User: A tryptophan lies among charged side chains at a site on this 4'-phosphopantetheinyl transferase superfamily protein from Muribaculaceae. What does a 91-residue minibinder need there?

Target: MKVFEISGIMVGVDTYTPAEKQLKRNDCERMAVLRVLCRLTGLNITDICHNADGSPFLKDMPLNISISHCRTHVAVAVSSLQNNFGLDIENFRIQLYKVKDKFLSKNGQSVWNTDNLMLLRAWTIMEATYKAVRIKGIDICNDIVMVPDNDNKMFENNIETLCGTSHVNGCIHNLSFNSMAITPETVVSIVFKS

Starting binder: GEEEVDISLVLTRNVDDDDDDDDDDDDSFTFRLRLNGEDFTDTIPLDDDDDEDDFDFALHLFIMQVKSKFGVDDDVIREIKREAIKQYRNQ

In silico complex, binder last:
Amino acid sequence: MKVFEISGIMVGVDTYTPAEKQLKRNDCERMAVLRVLCRLTGLNITDICHNADGSPFLKDMPLNISISHCRTHVAVAVSSLQNNFGLDIENFRIQLYKVKDKFLSKNGQSVWNTDNLMLLRAWTIMEATYKAVRIKGIDICNDIVMVPDNDNKMFENNIETLCGTSHVNGCIHNLSFNSMAITPETVVSIVFKS
Amino acid sequence: GEEEVDISLVLTRNVDDDDDDDDDDDDSFTFRLRLNGEDFTDTIPLDDDDDEDDFDFALHLFIMQVKSKFGVDDDVIREIKREAIKQYRNQ
């Protein structure tokens, strides 16, 4: 399990255990999420609730969460200090090239459609940004503008992190992102208020 | 009476026909949604590695488009998802 702390948010990323992989997909994901959540918090959490918009929450606890999973990994973010954050993890898939027009403007594509990893970063940052703001009727391509920091790739613990800013609704909301390449084909991105 | 939300969804799996040399690159899902009399159709290409994984991705992306276009309540979104999954299972 890899653990990161970013702006008062604890992030845990792990692969599925052999026991979890024997379960049906939904049960596998649920068990892995609970395991990581319990490891991050030190608490015995057995259930996760969902709001009407599908966002997860912990009943009767002063702890905010964001959850994501992909074929190979599960990711959980927790914070008692802020609730303006979103987390997304994904494996690269060639479909991203086929659907880039659905989540990136033409200007965005000049920045993000440069190689597999950059395109995957764009996808996960967009998803994490949406989770952080959850605005109805948002036009993904035009209302979320992701701007990487110049010359600001960090390389720590064998993980390459790209930092930057997500501008939402013409800069009404400005959130930071950290996009972490867990493997050459798997990215976890977190969007948060600085 | 009170108006209820009128939802109609048709899911079609498109298979590229006679040039078998293209394998699954041309396969896609088409979602045809009618929501309170307004039509929205989107076609999402497949990756062809895992049919259930491809459907989950396609559905997720379609739902993002619906949220963007309509701004509907989450109960409506859940019903659209439920109907899409039902049609996928019935293939």

Advisor: That is the target's Trp123, which meets Phe57, His60 and Leu61 on the binder's first helix. All structures and outcomes here are computed predictions, with no binding measurements behind them. Edited residues always belong to the binder, and the partners they touch to the target.

User: The first trial is Gln65Leu + Lys67Ile + Arg78Val. The old residues hydrogen-bond to the target backbone at Lys102, Gly137 and Ala52, respectively. Does this reduce affinity?

Advisor: No, predicted affinity stays about level, so the start remains the current lead. Leu65 rests against Lys102, and Ile67 keeps its backbone bond while reaching Tyr130. Nonpolar contact may offset the hydrogen bonds lost to Lys102 and Ala52.

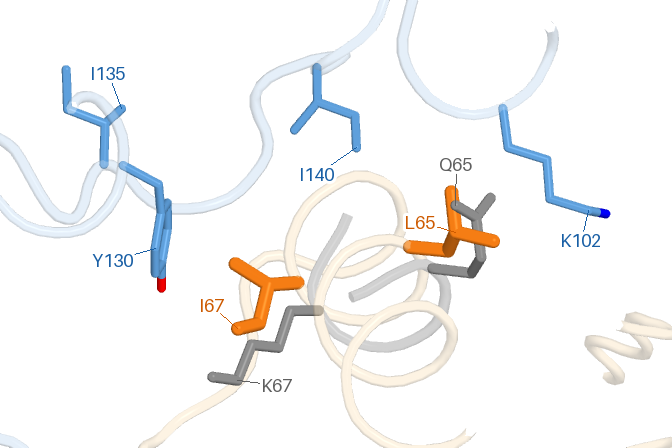
Lys67Ile + Gln65Leu, with old side chains gray and new ones orange, near target Lys102, Tyr130 and Ile140 in blue. Only one of the repeated predictions is pictured each time, with dashes for its possible hydrogen bonds; only those that persist from model to model count as bonds in the text.

User: Asp47Asn + Phe57Leu + Arg78Met changes a loop contact with Gln95, the ring against Trp123, and the bond to Ala52. Would you keep it or drop it?

Advisor: Either way; modelled binding hardly shifts, and the current lead stands. Asn47 and Met78 disengage, and Leu57 loses Leu96 and Val99. A new backbone bond from binder Thr43 to Lys102 may help compensate.

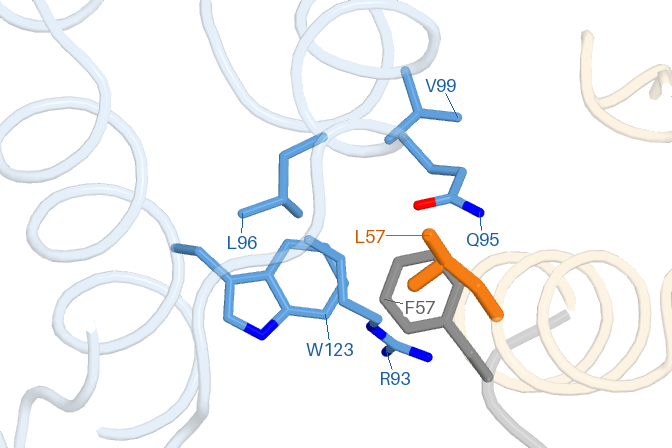
Phe57Leu beside target Arg93, Gln95, Leu96, Val99 and Trp123.

User: In Ser68Gly + Val72Ile, the helix serine bonds to Ile138's backbone and the loop valine grazes Lys136. Is this a stronger binder or a weaker one?

Advisor: A stronger one, by prediction, and it becomes the current lead. Both new residues only brush the target, but binder Thr43 bonds to Lys102 and binder Met64 reaches Tyr130. Glycine may let the helix settle against the target's loop, though neither edit is tested alone.

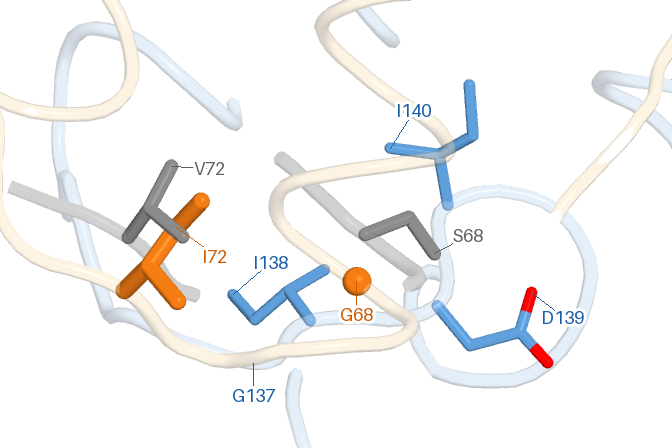
Ser68Gly + Val72Ile by the target loop from Gly137 to Ile140.

User: Leu46Tyr + Asp73Trp replaces loop residues that make a backbone bond to Lys98 and a salt bridge to Lys136. Does affinity fall?

Advisor: No, computed affinity is much the same, and neither edit is carried forward. Trp73 lies against target Asp53 and Lys136, perhaps making up for the lost bridge and backbone bonds.

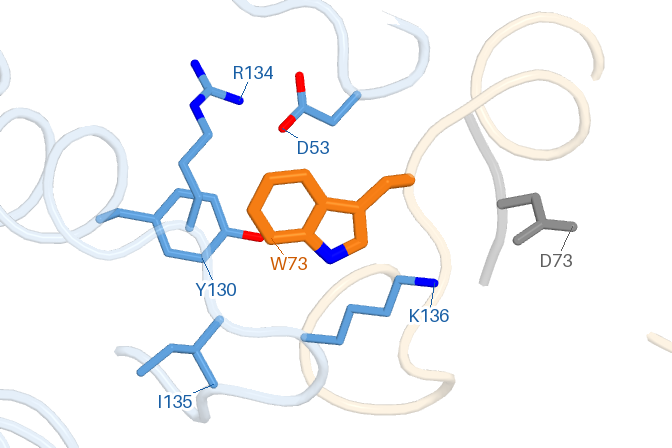
Asp73Trp near target Asp53 and Lys136, with the old binder laid onto the new pose.

User: Would you keep Leu46Met + His60Thr + Asp74Tyr? Leu46 bonds to Lys98, His60 touches Trp123 and hydrogen-bonds to Glu127, and Asp74 meets target Ala52 and Asp53.

Advisor: Drop it; predicted binding suffers. Met46 retains its bond and Tyr74 makes a backbone bond to Ala52, but Thr60 scarcely reaches either partner. Losing the histidine ring, which offers both packing and a polar bond, is a plausible cause.

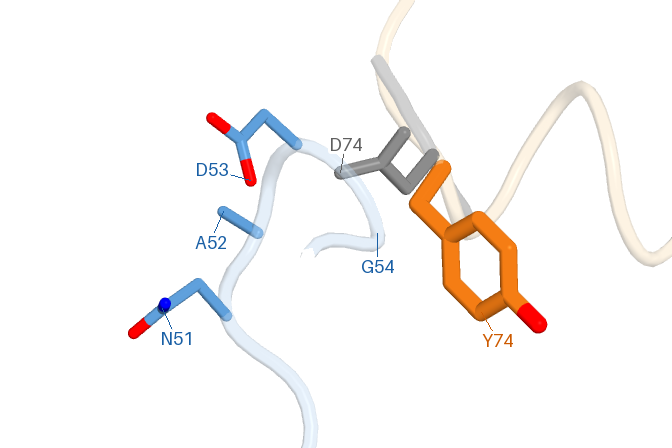
Asp74Tyr near target Ala52, Asp53 and Gly54, with the old binder overlaid on the new pose.

User: Asp53Arg + Leu61Ile + Met64Phe alters a salt bridge to Arg25, packing on Val99 and Trp123, and packing around Glu127 and Tyr130. Stronger or weaker?

Advisor: Far weaker in the prediction, so it is discarded. Ile61 keeps its partners and Phe64 still packs, but binder Arg53 brings positive charge close to target Arg25 and Arg71. Repulsion is the likeliest explanation.

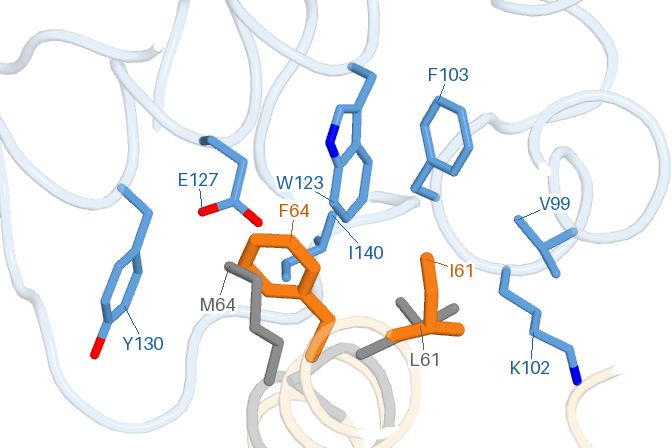
Met64Phe + Leu61Ile among target Val99, Trp123, Glu127 and Tyr130.

User: Does Pro45Gly + Glu52Arg + Asp56Asn reduce affinity? Pro45, on the third strand, sits against Lys98 and Val99; Glu52 grazes Arg25, and Asp56 forms a salt bridge with it.

Advisor: Yes, expected affinity drops, and the current lead stays. Gly45 keeps only a backbone bond to Gln95, while Arg52 and Asn56 make no lasting contact. Both the missing proline ring and the lost negative charge could matter.

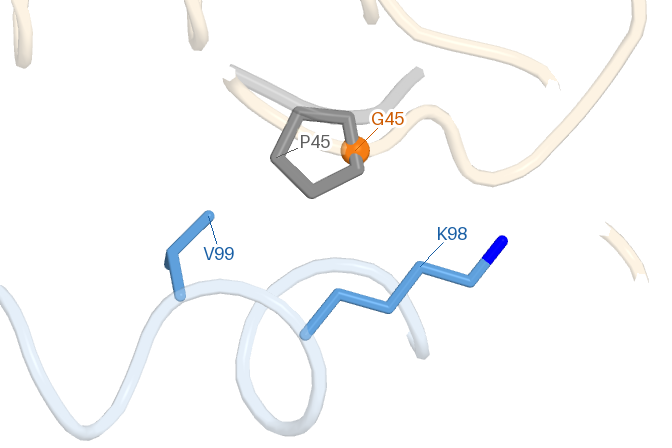
Pro45Gly beside target Lys98 and Val99.

User: Pro45Tyr + Asp53Met replaces that same proline and an acid paired with Arg25. Keep or drop?

Advisor: Drop it; modelled binding suffers badly. The binder cannot be placed reliably, so there are no contacts to explain the result. Crowding by tyrosine and loss of the salt bridge are only possibilities.

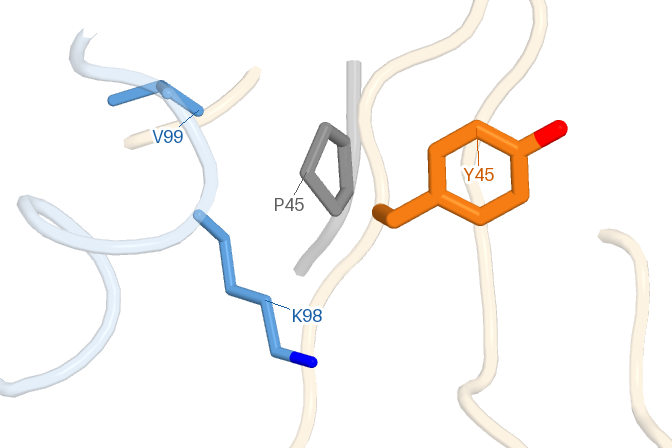
Pro45Tyr with target Lys98 and Val99.

User: In Pro45Leu + Leu61Phe, both old residues touch Val99, and Leu61 also meets Lys102 and Trp123. Is the variant stronger or weaker?

Advisor: Much weaker, as computed, and it is set aside. Again no trustworthy pose emerges. Two larger side chains may overfill the space around target Val99.

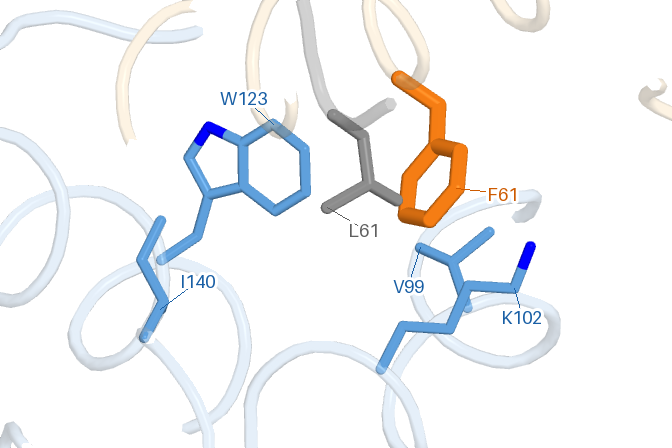
Leu61Phe with target Val99, Lys102, Trp123 and Ile140.

User: Asp56Glu + Phe57Leu + Lys67Met edits a bridge to Arg25, the ring against Trp123, and a residue touching Tyr130 and Gly137. Does it lower affinity?

Advisor: Yes, predicted affinity falls sharply, so the current lead holds. Glu56 keeps the bridge, but the pose shifts and backbone bonds to Gly137, Gln95 and Lys98 disappear. Phe57Leu is tolerated in the second trial, so its companions here, or the combination on this lead, may be responsible.

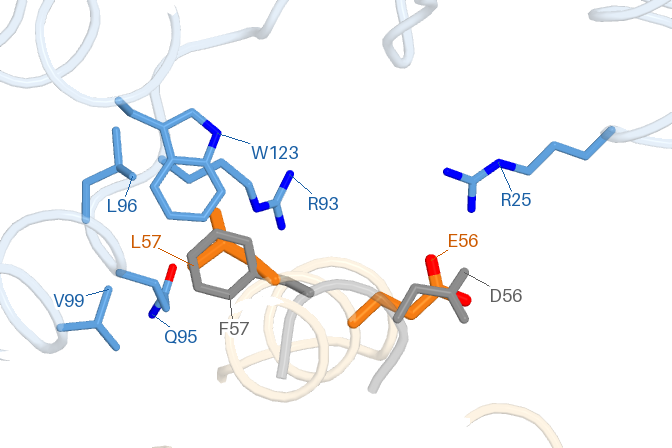
Phe57Leu + Asp56Glu near target Arg25, Leu96 and Trp123.

User: Would you keep Glu52Gln + Gln65Ser + Gly68Ser? The old residues only skim Arg25, Lys102 and the loop around Ile138.

Advisor: Drop it; computed binding worsens. Ser68 regains its bond to Ile138, yet the binder's Thr43 bond to Lys102 and Met64 contact with Tyr130 vanish. That supports a role for Gly68 without isolating it, and suggests an added hydrogen bond can cost fit elsewhere.

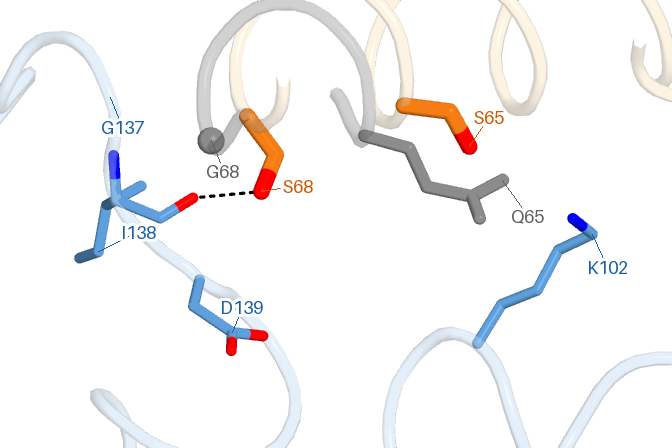
Gly68Ser + Gln65Ser near target Lys102, Gly137, Ile138 and Asp139.

User: In Ile44His + Asp47Glu, the strand isoleucine lightly touches Gln95, Val99 and Lys102, and the loop aspartate brushes Arg93 through Gln95. Stronger or weaker?

Advisor: Neither; it is predicted to bind equivalently and is not adopted. His44 leans on Lys102, and the longer Glu47 bonds to the backbone of Ile94 and Gln95. These added contacts don't explain the unchanged result.

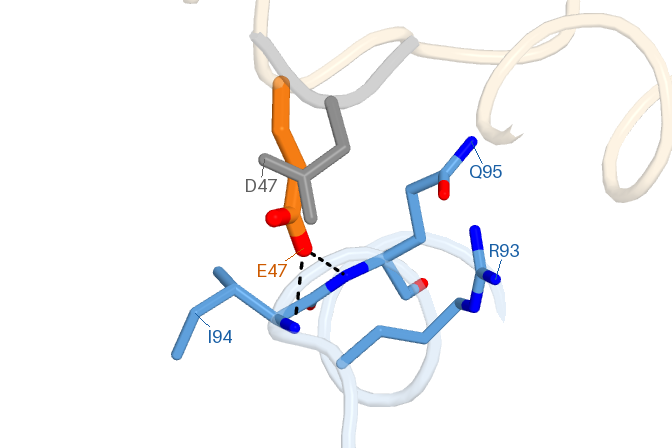
Asp47Glu beside target Arg93, Ile94 and Gln95.

User: Does Leu46Gln + Met64Arg + Gln65Leu reduce affinity? Leu46 bonds to Lys98, Met64 lies against Met126, Glu127, Tyr130 and Ile140, and Gln65 grazes Lys102.

Advisor: No, it raises predicted affinity and becomes the current lead. Arg64 forms a salt bridge with Glu127 while still touching Tyr130 and Ile140. Leu65 packs against Lys102 and Ile140, and Gln46 loses the backbone bond. Arginine's long stem and charged tip seem suited to an acid amid nonpolar groups, although the edits share the credit.

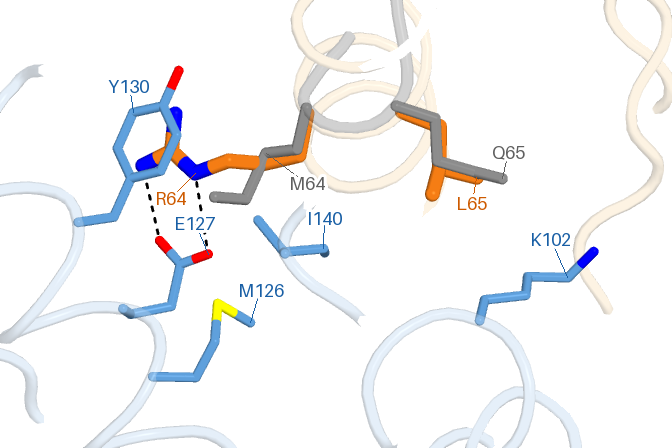
Met64Arg + Gln65Leu among target Lys102, Glu127, Tyr130 and Ile140.

User: Asp25Ala + Asn36Asp changes two loop residues, the first just reaching Lys98 and the second without a steady partner. Keep or drop?

Advisor: Either way; expected binding stays about level, and the current lead is unchanged. Ala25 still skims Lys98 and Asp36 finds no partner, so both positions appear peripheral.

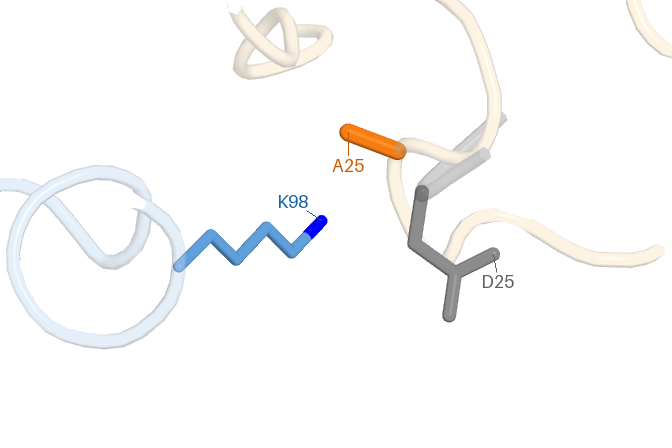
Asp25Ala near target Lys98.

User: Phe57Ile + Arg64Gly replaces the ring against Leu96, Val99 and Trp123, along with the arginine paired with Glu127. Stronger or weaker?

Advisor: Far weaker, as modelled, so it is dropped. The pose moves, Ile57 touches only Arg93 and Gln95, and Gly64 has no side chain to bridge with. Two anchors are probably weakened together, and glycine may also loosen the helix here.

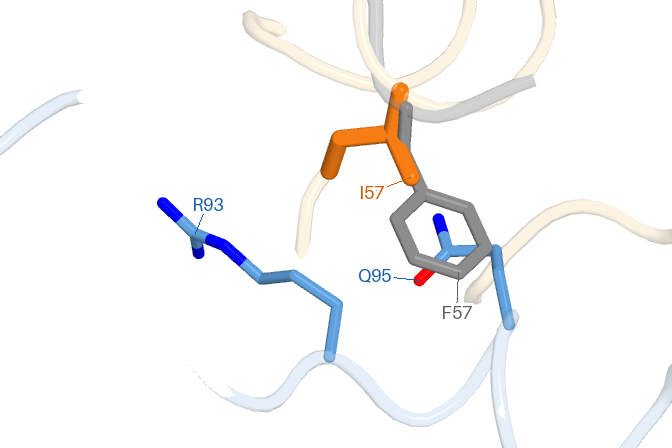
Phe57Ile near target Arg93 and Gln95, with the old binder superimposed on the new pose.

User: Does Pro45Ala + Phe57Tyr cost affinity? The proline bonds to Gln95 and touches Lys98, while the phenylalanine reaches Leu96, Val99 and Trp123.

Advisor: Yes, predicted affinity declines, and the current lead stays. The pose shifts, Ala45 loses its backbone bond, Tyr57 loses those nonpolar partners, and binder His60 leaves Trp123 and Glu127. The added hydroxyl may fit poorly in a greasy pocket, though the proline edit could contribute.

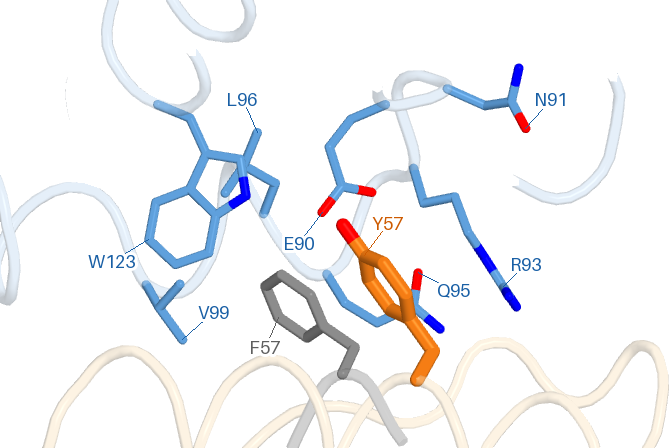
Phe57Tyr with target Arg93, Gln95, Leu96, Val99 and Trp123.

User: Which design comes out best overall?

Advisor: The one carrying Leu46Gln + Met64Arg + Gln65Leu + Ser68Gly + Val72Ile. It is predicted to bind better than the start, with a confidently modelled interface.

Final binder: GEEEVDISLVLTRNVDDDDDDDDDDDDSFTFRLRLNGEDFTDTIPQDDDDDEDDFDFALHLFIRLVKGKFGIDDDVIREIKREAIKQYRNQ

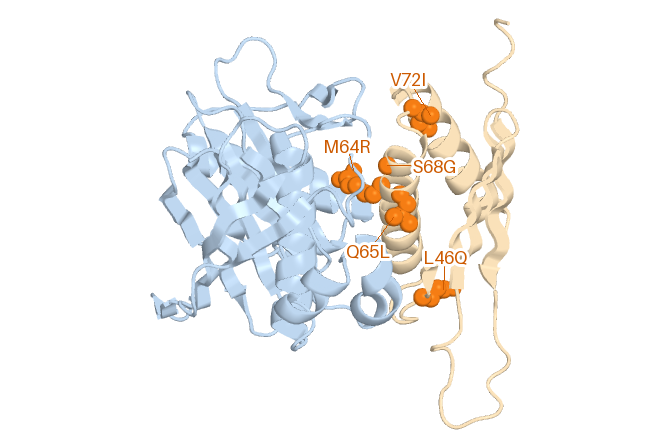
The final complex, with the target pale blue, the binder pale orange and side chains that differ from the start as orange spheres.

User: So what does this target want from a binder?

Advisor: The predictions favor a helix with Phe57 and Leu61 against target Val99 and Trp123, and His60 spanning Trp123 and Glu127. Further along, they favor a long positive side chain at binder position 64 for Glu127, leucine at 65 against Lys102 and Ile140, and tiny glycine at 68 beside the target loop. Binder positions 53 and 56 appear to need acids facing target Arg93 and Arg25, while compact Pro45 suits the strand beside Gln95 and Lys98.

Because the edits come in groups, these individual roles are inferences. The predictions argue against replacing the binder's Pro45, shortening His60, putting isoleucine or tyrosine at 57, stripping the side chain from 64, or bringing positive charge up to the target's arginines.